# Mutating a minibinder against antibiotic biosynthesis monooxygenase

The target is antibiotic biosynthesis monooxygenase from Rhodobacterales.

Target sequence: MIIRIFQVLVRPGKESAFSDFFHRTAIPLMRGTDGIISVLPGAARPESPREFSFVMVWKDIDALKRFAGEDYQNPHIDPAEAELVQSRSIKHYDLVQNTTHGKGFESTESL

Starting binder: QEISEDSPEMRRARRIARRLARRLRSKEPIKVRSHEGRLYFQFPVGEDGDEFAIPFNQIMAAEKALLAQ

The two are predicted to dock like this:
């Protein structure tokens, strides 16, 4: 399984508008995505009000490639976003299996 | 660029964009644009003309869940 961490830093003054988009559009899209095992949407905290994230667990590399393409590590910058998005970060890790703690999350329903 | 405005890919993408806009109750249209040979769905963010671009592949991976209802 593959951990994907997506982070976006929005430009100053865009926080509220992006927060609305994040909750109404981005979260539903990610929860509906085929091949996702788990998604943890990260809305901005008061100490970092311009930063939003998704922490995702993907079934396998093929599911991730169907979602993000063969160049899944490339964030792809679209010029139309320049007035909204200051920067973004994408990181990937292999999920290390944990056998010592109880089950934390259930994937029985998409939100 | 390479993707024609009359292409089957563009027409399909625009149909999906209209369905998404209705599902999400978007006040502004979701546009489809091509850039460097890739299709993007341009989601309106706020009311000042800002847009967030999501690649076609990402939308297609989510289509079933969002448009099944």
């Amino acid at each position: 399984m593959i951990i994907r961490i997506f982070q976006v830093l929005v430009r100053p003054g865009k926080e509220s508008a992006f927060s609305d988009f994040f909750h109404r559009t981005a979260i539903p899209l990610m929860r509906g995505t085929d091949g996702i095992i788990s998604v943890l949407p990260g809305a901005a905290r008061p100490e970092s009000p311009r930063e939003f994230s998704f922490v995702m667990v993907w079934k396998d590399i093929d599911a991730l490639k169907r979602f993000a393409g063969e160049d899944y590590q490339n964030p792809h910058i679209d010029p139309a976003e320049a007035e909204l998005v200051q920067s973004r970060s994408i990181k990937h890790y292999d999920l290390v299996q944990n056998t010592t703690h109880g089950k934390g999350f259930e994937s029985t329903e998409s939100l | 660029q390479e993707i024609s405005e009359d292409s089957p890919e563009m027409r399909r993408a625009r149909r999906i964009a209209r369905r998404l806009a209705r599902r999400l109750r978007s006040k502004e249209p979701i546009k489809v644009r091509s850039h460097e040979g890739r299709l993007y769905f341009q989601f309106p963010v706020g009311e000042d003309g800002d847009e967030f671009a999501i690649p076609f592949n990402q939308i297609m991976a989510a289509e079933k869940a969002l448009l099944a209802q």

All structures and effects on binding here are computed predictions, presumably sensible estimates but not measurements.

## 1. What does Phe43Arg do to the starting binder?

Phe43, on the binder's second strand, rests against the target's Phe21 and Thr25. With arginine there, predicted affinity decreases sharply, and the starting design remains the current lead. The mutant cannot be placed reliably on the target, probably because a charged side chain suits this largely nonpolar patch poorly.

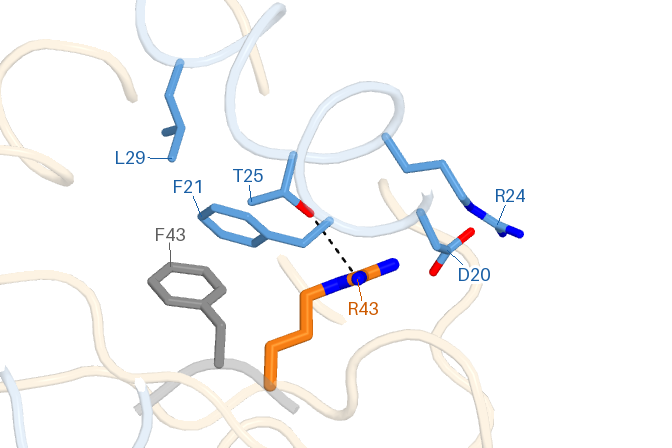
Phe43Arg, with the old side chain in gray, the new one in orange, and target residues including Phe21, Thr25 and Leu29 in blue. These views use one predicted model apiece and draw its polar contacts as dashes; a bond that most other predictions lack is treated as absent in the text.

## 2. How does Leu24Phe/Ala62Asn fare?

Leu24, on the binder's first helix, only grazes the target's Arg24 and Thr25, while Ala62, on its second helix, touches target Leu29. Predicted affinity increases, making this mutant the current lead.

The new ring lies against target Thr25, Pro28 and Leu29. The asparagine meets target Gly32 and Thr33 and hydrogen-bonds to the backbone of Leu29 and Thr33. Binder Asp50 also gains contact with target Leu84. Either mutation could explain the gain.

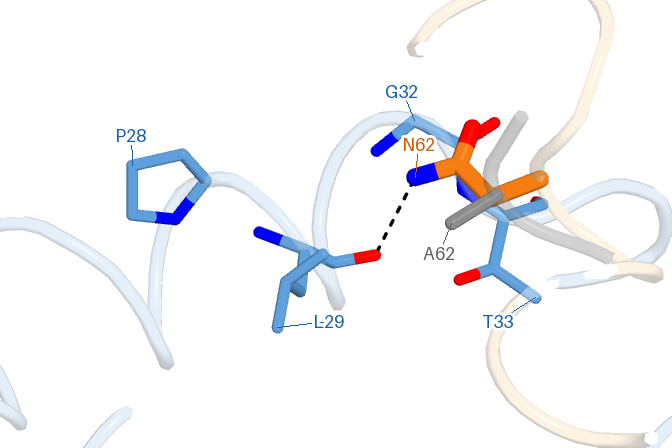
Ala62Asn beside target Pro28, Leu29, Gly32 and Thr33.

## 3. What happens with Tyr40Pro/Phe52Val?

Binder Tyr40, on the second strand, brushes target His76 and Asp78. Phe52, on the third strand, nestles among the target's Phe18, Phe21, Leu84, Val85 and Arg88. A large decrease in predicted affinity rules the pair out. No dependable binding arrangement emerges. Proline may disrupt the strand and valine may underfill the pocket, but their effects cannot be separated.

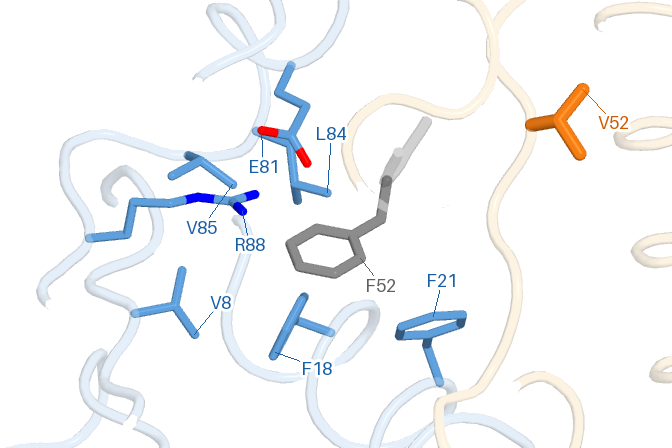
Phe52Val, overlaid on the earlier design's pose, among target Phe18, Phe21, Leu84, Val85 and Arg88.

## 4. What is the effect of Ile54Lys?

Ile54, on the binder's third strand, has only glancing contact with target Phe21 and Leu29. Predicted affinity decreases steeply, so isoleucine stays. The lysine presses on target Leu29, and binder Asn62 loses its hydrogen bond to target Thr33. The likely cost is a charge placed in hydrophobic surroundings without a partner.

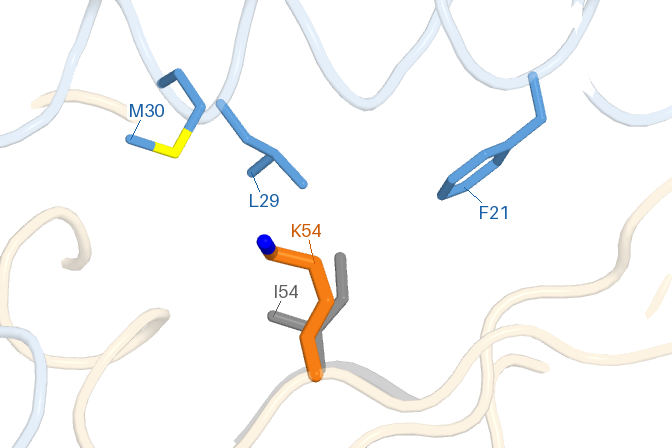
Ile54Lys near target Phe21, Leu29 and Met30.

## 5. How does His35Tyr/Arg38Ala compare?

On the binder's first strand, His35 touches target Pro79. On its second, Arg38 forms a salt bridge with target Asp71 and leans on His76. Predicted affinity is about the same, and the current lead stands.

The tyrosine contacts target Asp78 and Pro79, the alanine has no lasting partner, and binder Arg33 gains a salt bridge with target Asp78. The original bridge may be dispensable, or the new contacts may offset its loss.

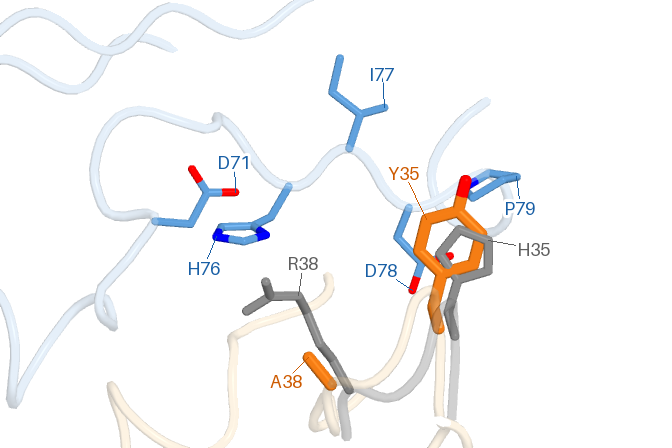
His35Tyr/Arg38Ala with target Asp71, His76, Asp78 and Pro79.

## 6. What does Phe52Leu change?

Binder Phe52 occupies the pocket lined by target Phe18, Phe21, Leu84, Val85 and Arg88. Leucine leaves predicted affinity essentially unchanged and is not adopted.

It keeps target Phe18, Phe21 and Leu84, trading Val85 and Arg88 for Glu81. Binder Arg33 pairs with target Asp78, while binder His35, Arg38 and Gln42 lose contacts. A fairly large aliphatic side chain apparently substitutes adequately for the ring.

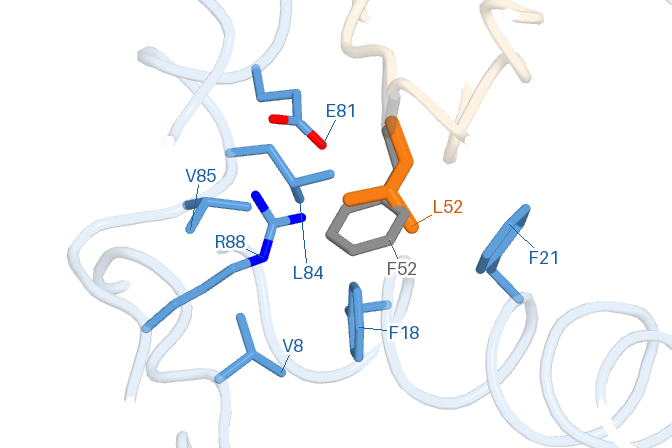
Phe52Leu among target Phe18, Phe21, Glu81, Leu84, Val85 and Arg88.

## 7. What comes of Asn57Asp?

Asn57, on the binder's second helix, skims target Arg66, Phe67 and Gly69. There is no appreciable change in predicted affinity, and asparagine is retained. Aspartate makes only faint contact with target Arg66 and Phe67, and binder Gln58 loses its backbone hydrogen bond to that phenylalanine. The position seems too peripheral for the added charge to matter.

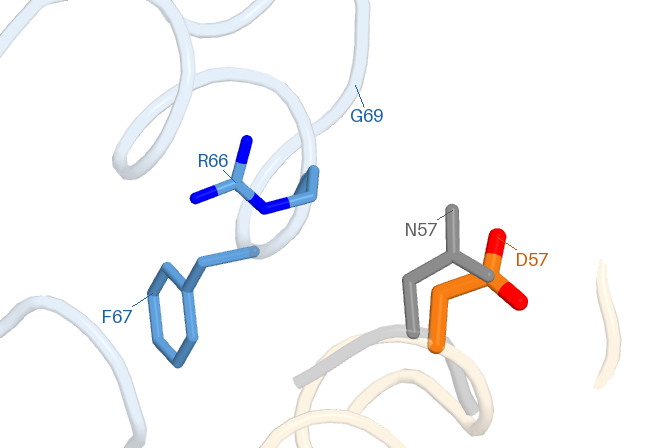
Asn57Asp near target Arg66, Phe67 and Gly69.

## 8. How does the binder respond to Phe43Tyr?

In the current lead, Phe43 contacts target Phe21, Thr25 and Leu29. Adding a hydroxyl greatly decreases predicted affinity, and the mutation is dropped. No trustworthy pose is available to inspect, but the site may offer the hydroxyl neither room nor a hydrogen-bond partner.

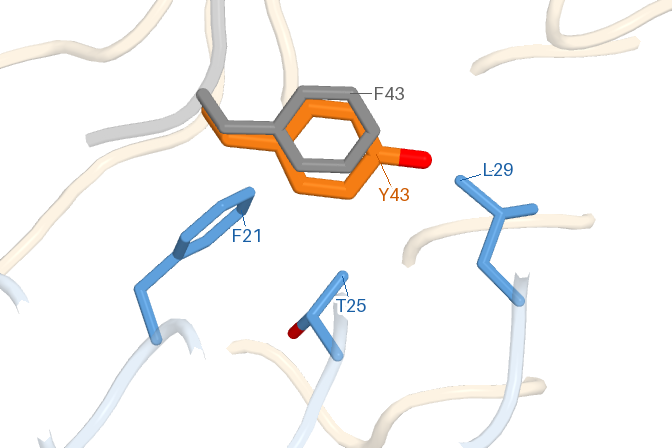
Phe43Tyr with target Phe21, Thr25 and Leu29.

## 9. What does Val45Ala/Gln58Tyr do?

Val45, in a binder loop, sits against target Ala17, Phe18, Phe21 and Leu84. Gln58, on the binder's second helix, touches target Phe67, and their backbones share a hydrogen bond. Predicted affinity decreases substantially, so neither mutation is kept. The mutant's placement is uncertain. Lost hydrophobic contact at 45, extra bulk at 58, or both could be responsible.

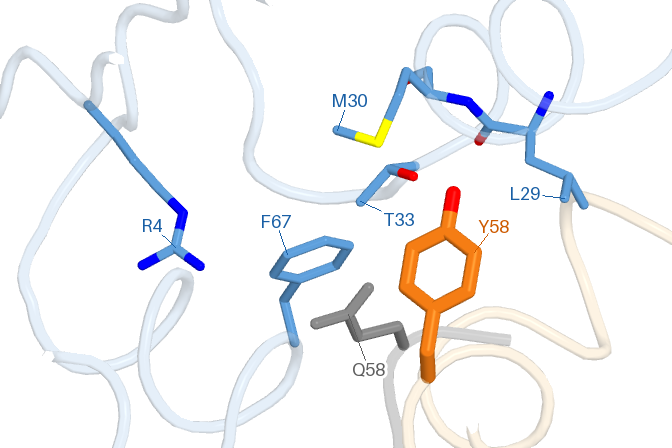
Gln58Tyr near target Leu29, Met30, Thr33 and Phe67.

## 10. What about Val45Phe?

This puts a ring in place of the binder valine that touches target Ala17, Phe18, Phe21 and Leu84. The result is a large decrease in predicted affinity, and valine stays. The mutant finds no convincing bound position. Hydrophobicity alone seems insufficient here, and the ring is probably too big.

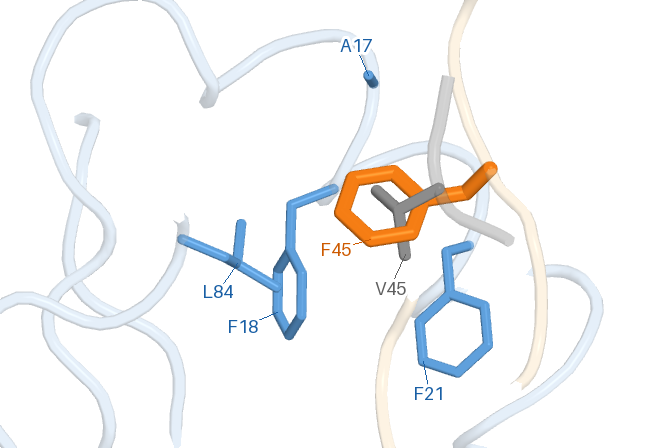
Val45Phe beside target Ala17, Phe18, Phe21 and Leu84.

## 11. How does Phe52Tyr fare?

Binder Phe52 is surrounded by target Phe18, Phe21, Leu84, Val85 and Arg88. Tyrosine increases predicted affinity and is carried forward in the current lead.

The ring keeps all those neighbors and adds a hydrogen bond to target Arg88, although binder Asn62 loses its bond to target Thr33. The hydroxyl probably helps because this pocket offers a polar partner, which the site around binder position 43 seems to lack.

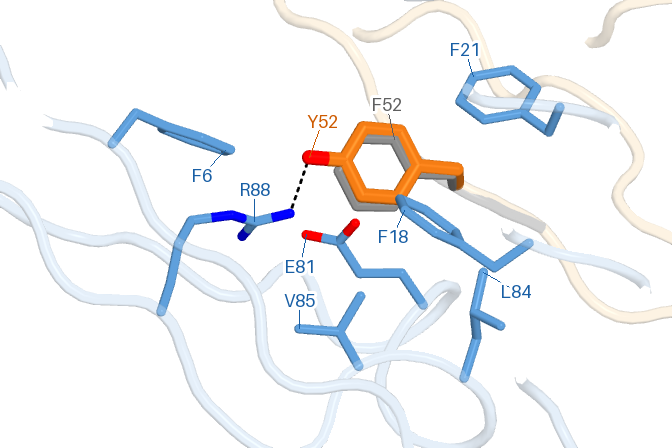
Phe52Tyr among target Phe18, Phe21, Leu84, Val85 and Arg88.

## 12. What follows from Tyr52Arg/Gln58Met?

Binder Tyr52 fills its pocket and hydrogen-bonds to target Arg88, while binder Gln58 lies against target Phe67. Predicted affinity decreases sharply, and the pair is discarded.

Methionine preserves the glutamine's contacts. Arginine touches target Phe21 and forms a salt bridge with Glu81, but gives up most of the pocket and sits near the like charge of Arg88. Binder Ala53 loses its backbone bond to target Glu81, and binder Ala65 leaves target Gly32. The arginine looks the likelier cause, though it is not tested alone.

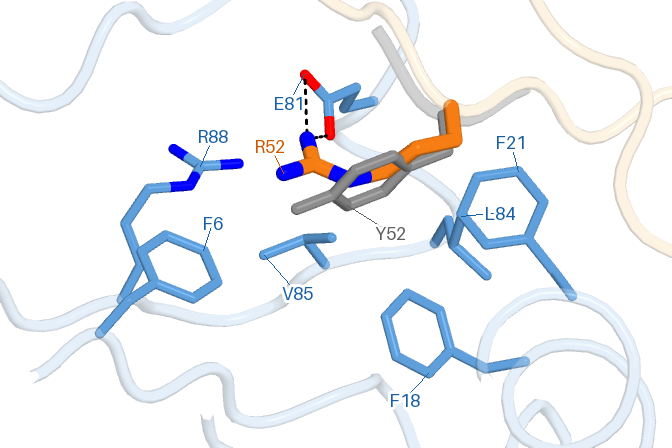
Tyr52Arg with target Phe18, Phe21, Glu81 and Arg88.

## 13. What is the effect of Phe43Ile?

The binder's Phe43 spans target Phe21, Thr25 and Leu29. Isoleucine brings a steep decrease in predicted affinity and is set aside. It reaches only Phe21 on the target. Elsewhere, binder Asn62 gains a hydrogen bond to target Thr33, and binder Gln42 loses one to target Asp78. A shorter, branched side chain apparently cannot cover the surface that the flat ring does.

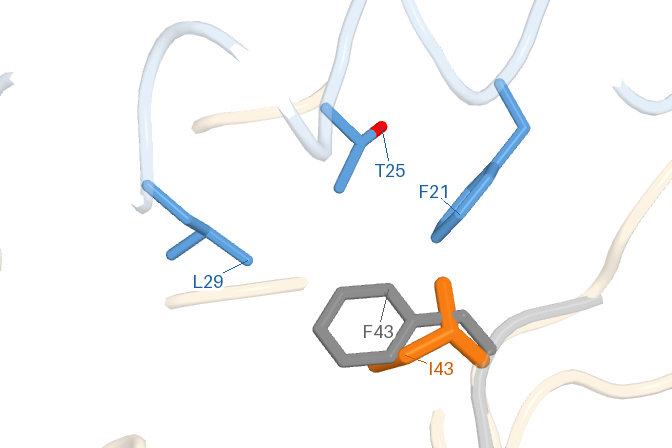
Phe43Ile beside target Phe21, Thr25 and Leu29.

## 14. What happens with Asn62Ala?

Binder Asn62 hydrogen-bonds to the backbone of target Leu29 and touches Gly32 and Thr33. When the original alanine returns, predicted affinity increases, and this mutant becomes the current lead.

Alanine only brushes those residues. Binder Ile54 gains contact with target Leu29 as binder Phe24 loses it, and binder Gln42 loses its bond to target Asp78. These contacts do not readily explain the gain. Perhaps the asparagine's hydrogen bond does not repay the cost of removing its amide from water.

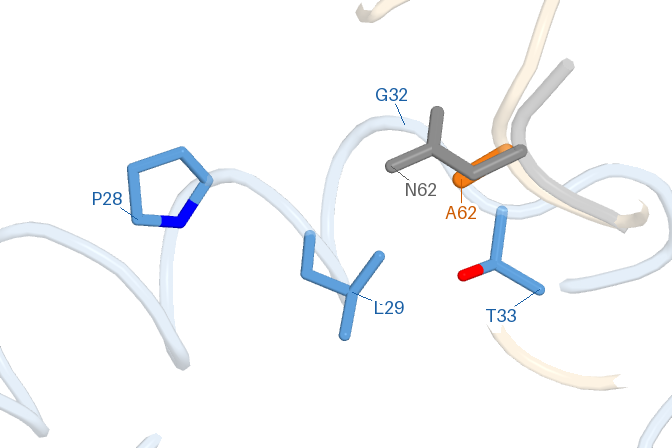
Asn62Ala near target Pro28, Leu29, Gly32 and Thr33.

## 15. How does Ala53Leu/Leu66Val compare?

Ala53, on the binder's third strand, touches target Asp78 and Glu81, with a backbone hydrogen bond to the latter. Leu66, on its second helix, meets target Leu29. Together the mutations increase predicted affinity, and both join the current lead.

Leu53 keeps the alanine's contacts and adds target Ala80, while Val66 still meets target Leu29. Binder Arg33 forms a salt bridge with target Asp78 and binder Phe24 regains target Leu29, though binder His35 and Ile54 lose contacts. Broader coverage around target Ala80 may help, but neither mutation can be credited alone.

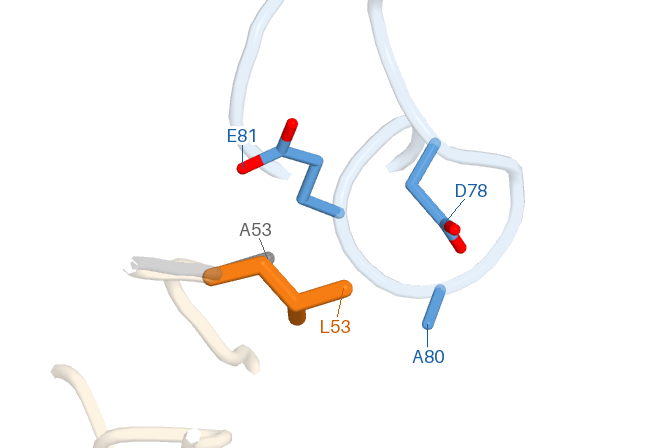
Ala53Leu with target Asp78, Ala80 and Glu81.

## 16. What does Val45Asp do?

Binder Val45 now rests on target Ala17, Phe21 and Leu84. Predicted affinity decreases greatly with aspartate, leaving the current lead in place. The modelled complex is too uncertain to interpret, but burying a negative charge against these nonpolar residues is presumably costly.

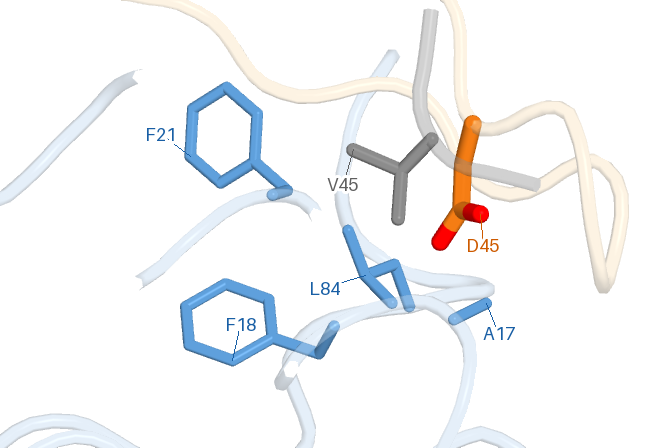
Val45Asp, overlaid on the earlier design's pose, beside target Ala17, Phe18, Phe21 and Leu84.

## 17. What comes of Asn57Asp/Ala61Asn?

On the binder's second helix, Asn57 grazes target Arg66 and Phe67, and Ala61 shares a backbone hydrogen bond with target Asp34. This mutant shows a large decrease in predicted affinity and is not kept.

Asn61 loses that bond, instead touching target Arg66 and Phe67 and bonding to the Arg66 backbone. Binder Arg38 also loses its salt bridge with target Asp71. Since Asn57Asp alone is neutral in an earlier design, Ala61Asn is the likelier cause.

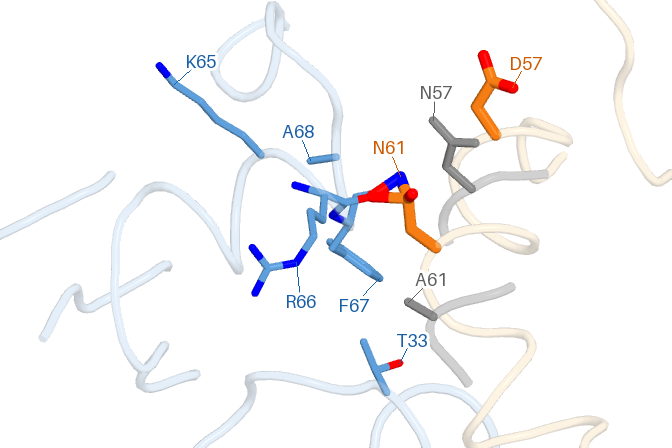
Asn57Asp/Ala61Asn near target Thr33, Arg66 and Phe67.

## 18. How does Phe24Leu/Gln58Tyr fare?

Binder Phe24 lies across target Arg24, Thr25, Pro28 and Leu29, with a backbone hydrogen bond to that arginine. Binder Gln58 touches target Phe67. Predicted affinity decreases steeply, and the current lead holds.

Leucine retains only target Thr25, while tyrosine still touches Phe67. Binder Tyr52 loses its bond to target Arg88, and binder Arg33 and Leu53 lose some packing. Either mutation could contribute.

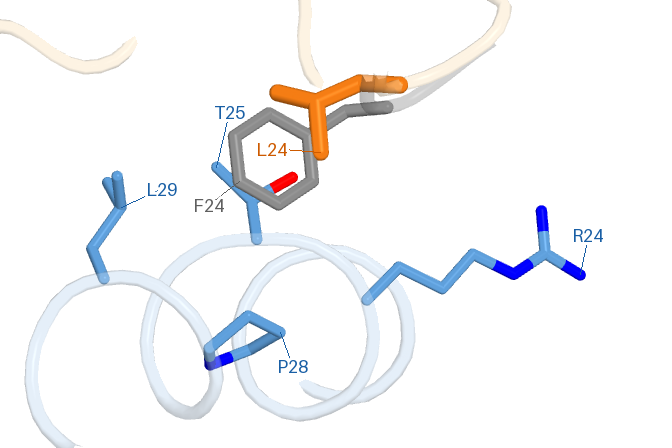
Phe24Leu, from the double mutant, with target Arg24, Thr25, Pro28 and Leu29.

## 19. What does Phe24Leu do alone?

Here the only change is to the binder ring covering target Arg24, Thr25, Pro28 and Leu29. Predicted affinity again decreases sharply, so phenylalanine stays. Leucine scarcely reaches target Arg24 and Thr25 and misses the rest. The ring's reach therefore seems important, and together with mutant 14 this suggests that Leu24Phe drives the gain in mutant 2.

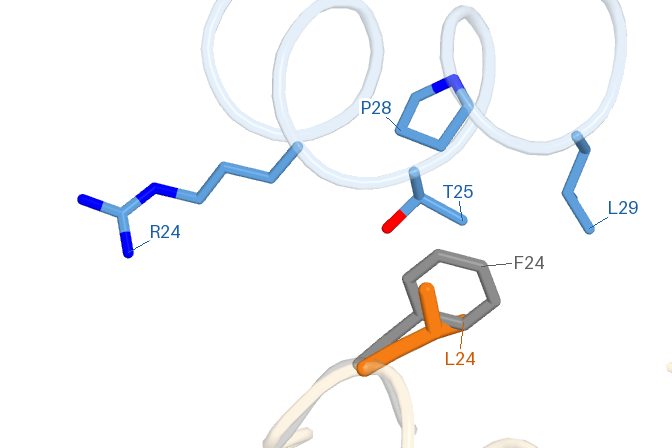
Phe24Leu beside target Arg24, Thr25, Pro28 and Leu29.

## Which design comes out best?

Mutant 15 is the best overall, with a large increase in predicted affinity over the start and a confidently modelled interface. It carries Leu24Phe/Phe52Tyr/Ala53Leu/Leu66Val, with position 62 back at its original alanine.

Final binder: QEISEDSPEMRRARRIARRLARRFRSKEPIKVRSHEGRLYFQFPVGEDGDEYLIPFNQIMAAEKAVLAQ

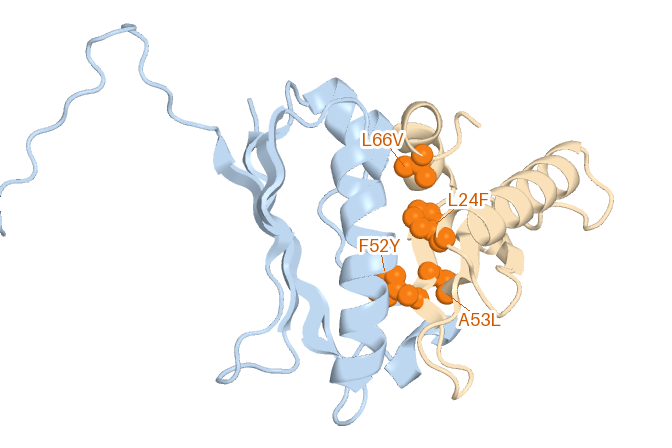
The whole final complex, with the target in pale blue, the binder in pale orange, and side chains that differ from the start as orange spheres.

## What does this target want from a binder?

The predictions favor closely fitted hydrophobic side chains over the target's Phe18, Phe21, Pro28, Leu29 and Leu84. Binder positions 24, 43, 45 and 52 appear to carry this interface. Phenylalanine is preferred to leucine at 24, and to arginine, tyrosine or isoleucine at 43. Position 45 favors compact valine over phenylalanine or aspartate. At 52, leucine and phenylalanine are about equal, while tyrosine does better, probably by filling the pocket and also bonding to target Arg88.

Around this core, the predictions favor alanine at binder position 62 and probably at 61, while Leu53 and Val66 are supported only as a pair. Binder positions 35, 38 and 57 appear more tolerant.

The predictions argue against charges at binder positions 43, 45 and 54, and probably 52. Proline at 40, valine at 52 and tyrosine at 58 are suspect, although each appears only alongside another mutation. An added hydrogen bond or salt bridge does not by itself promise higher predicted affinity, and it seems most useful when the hydrophobic fit stays intact.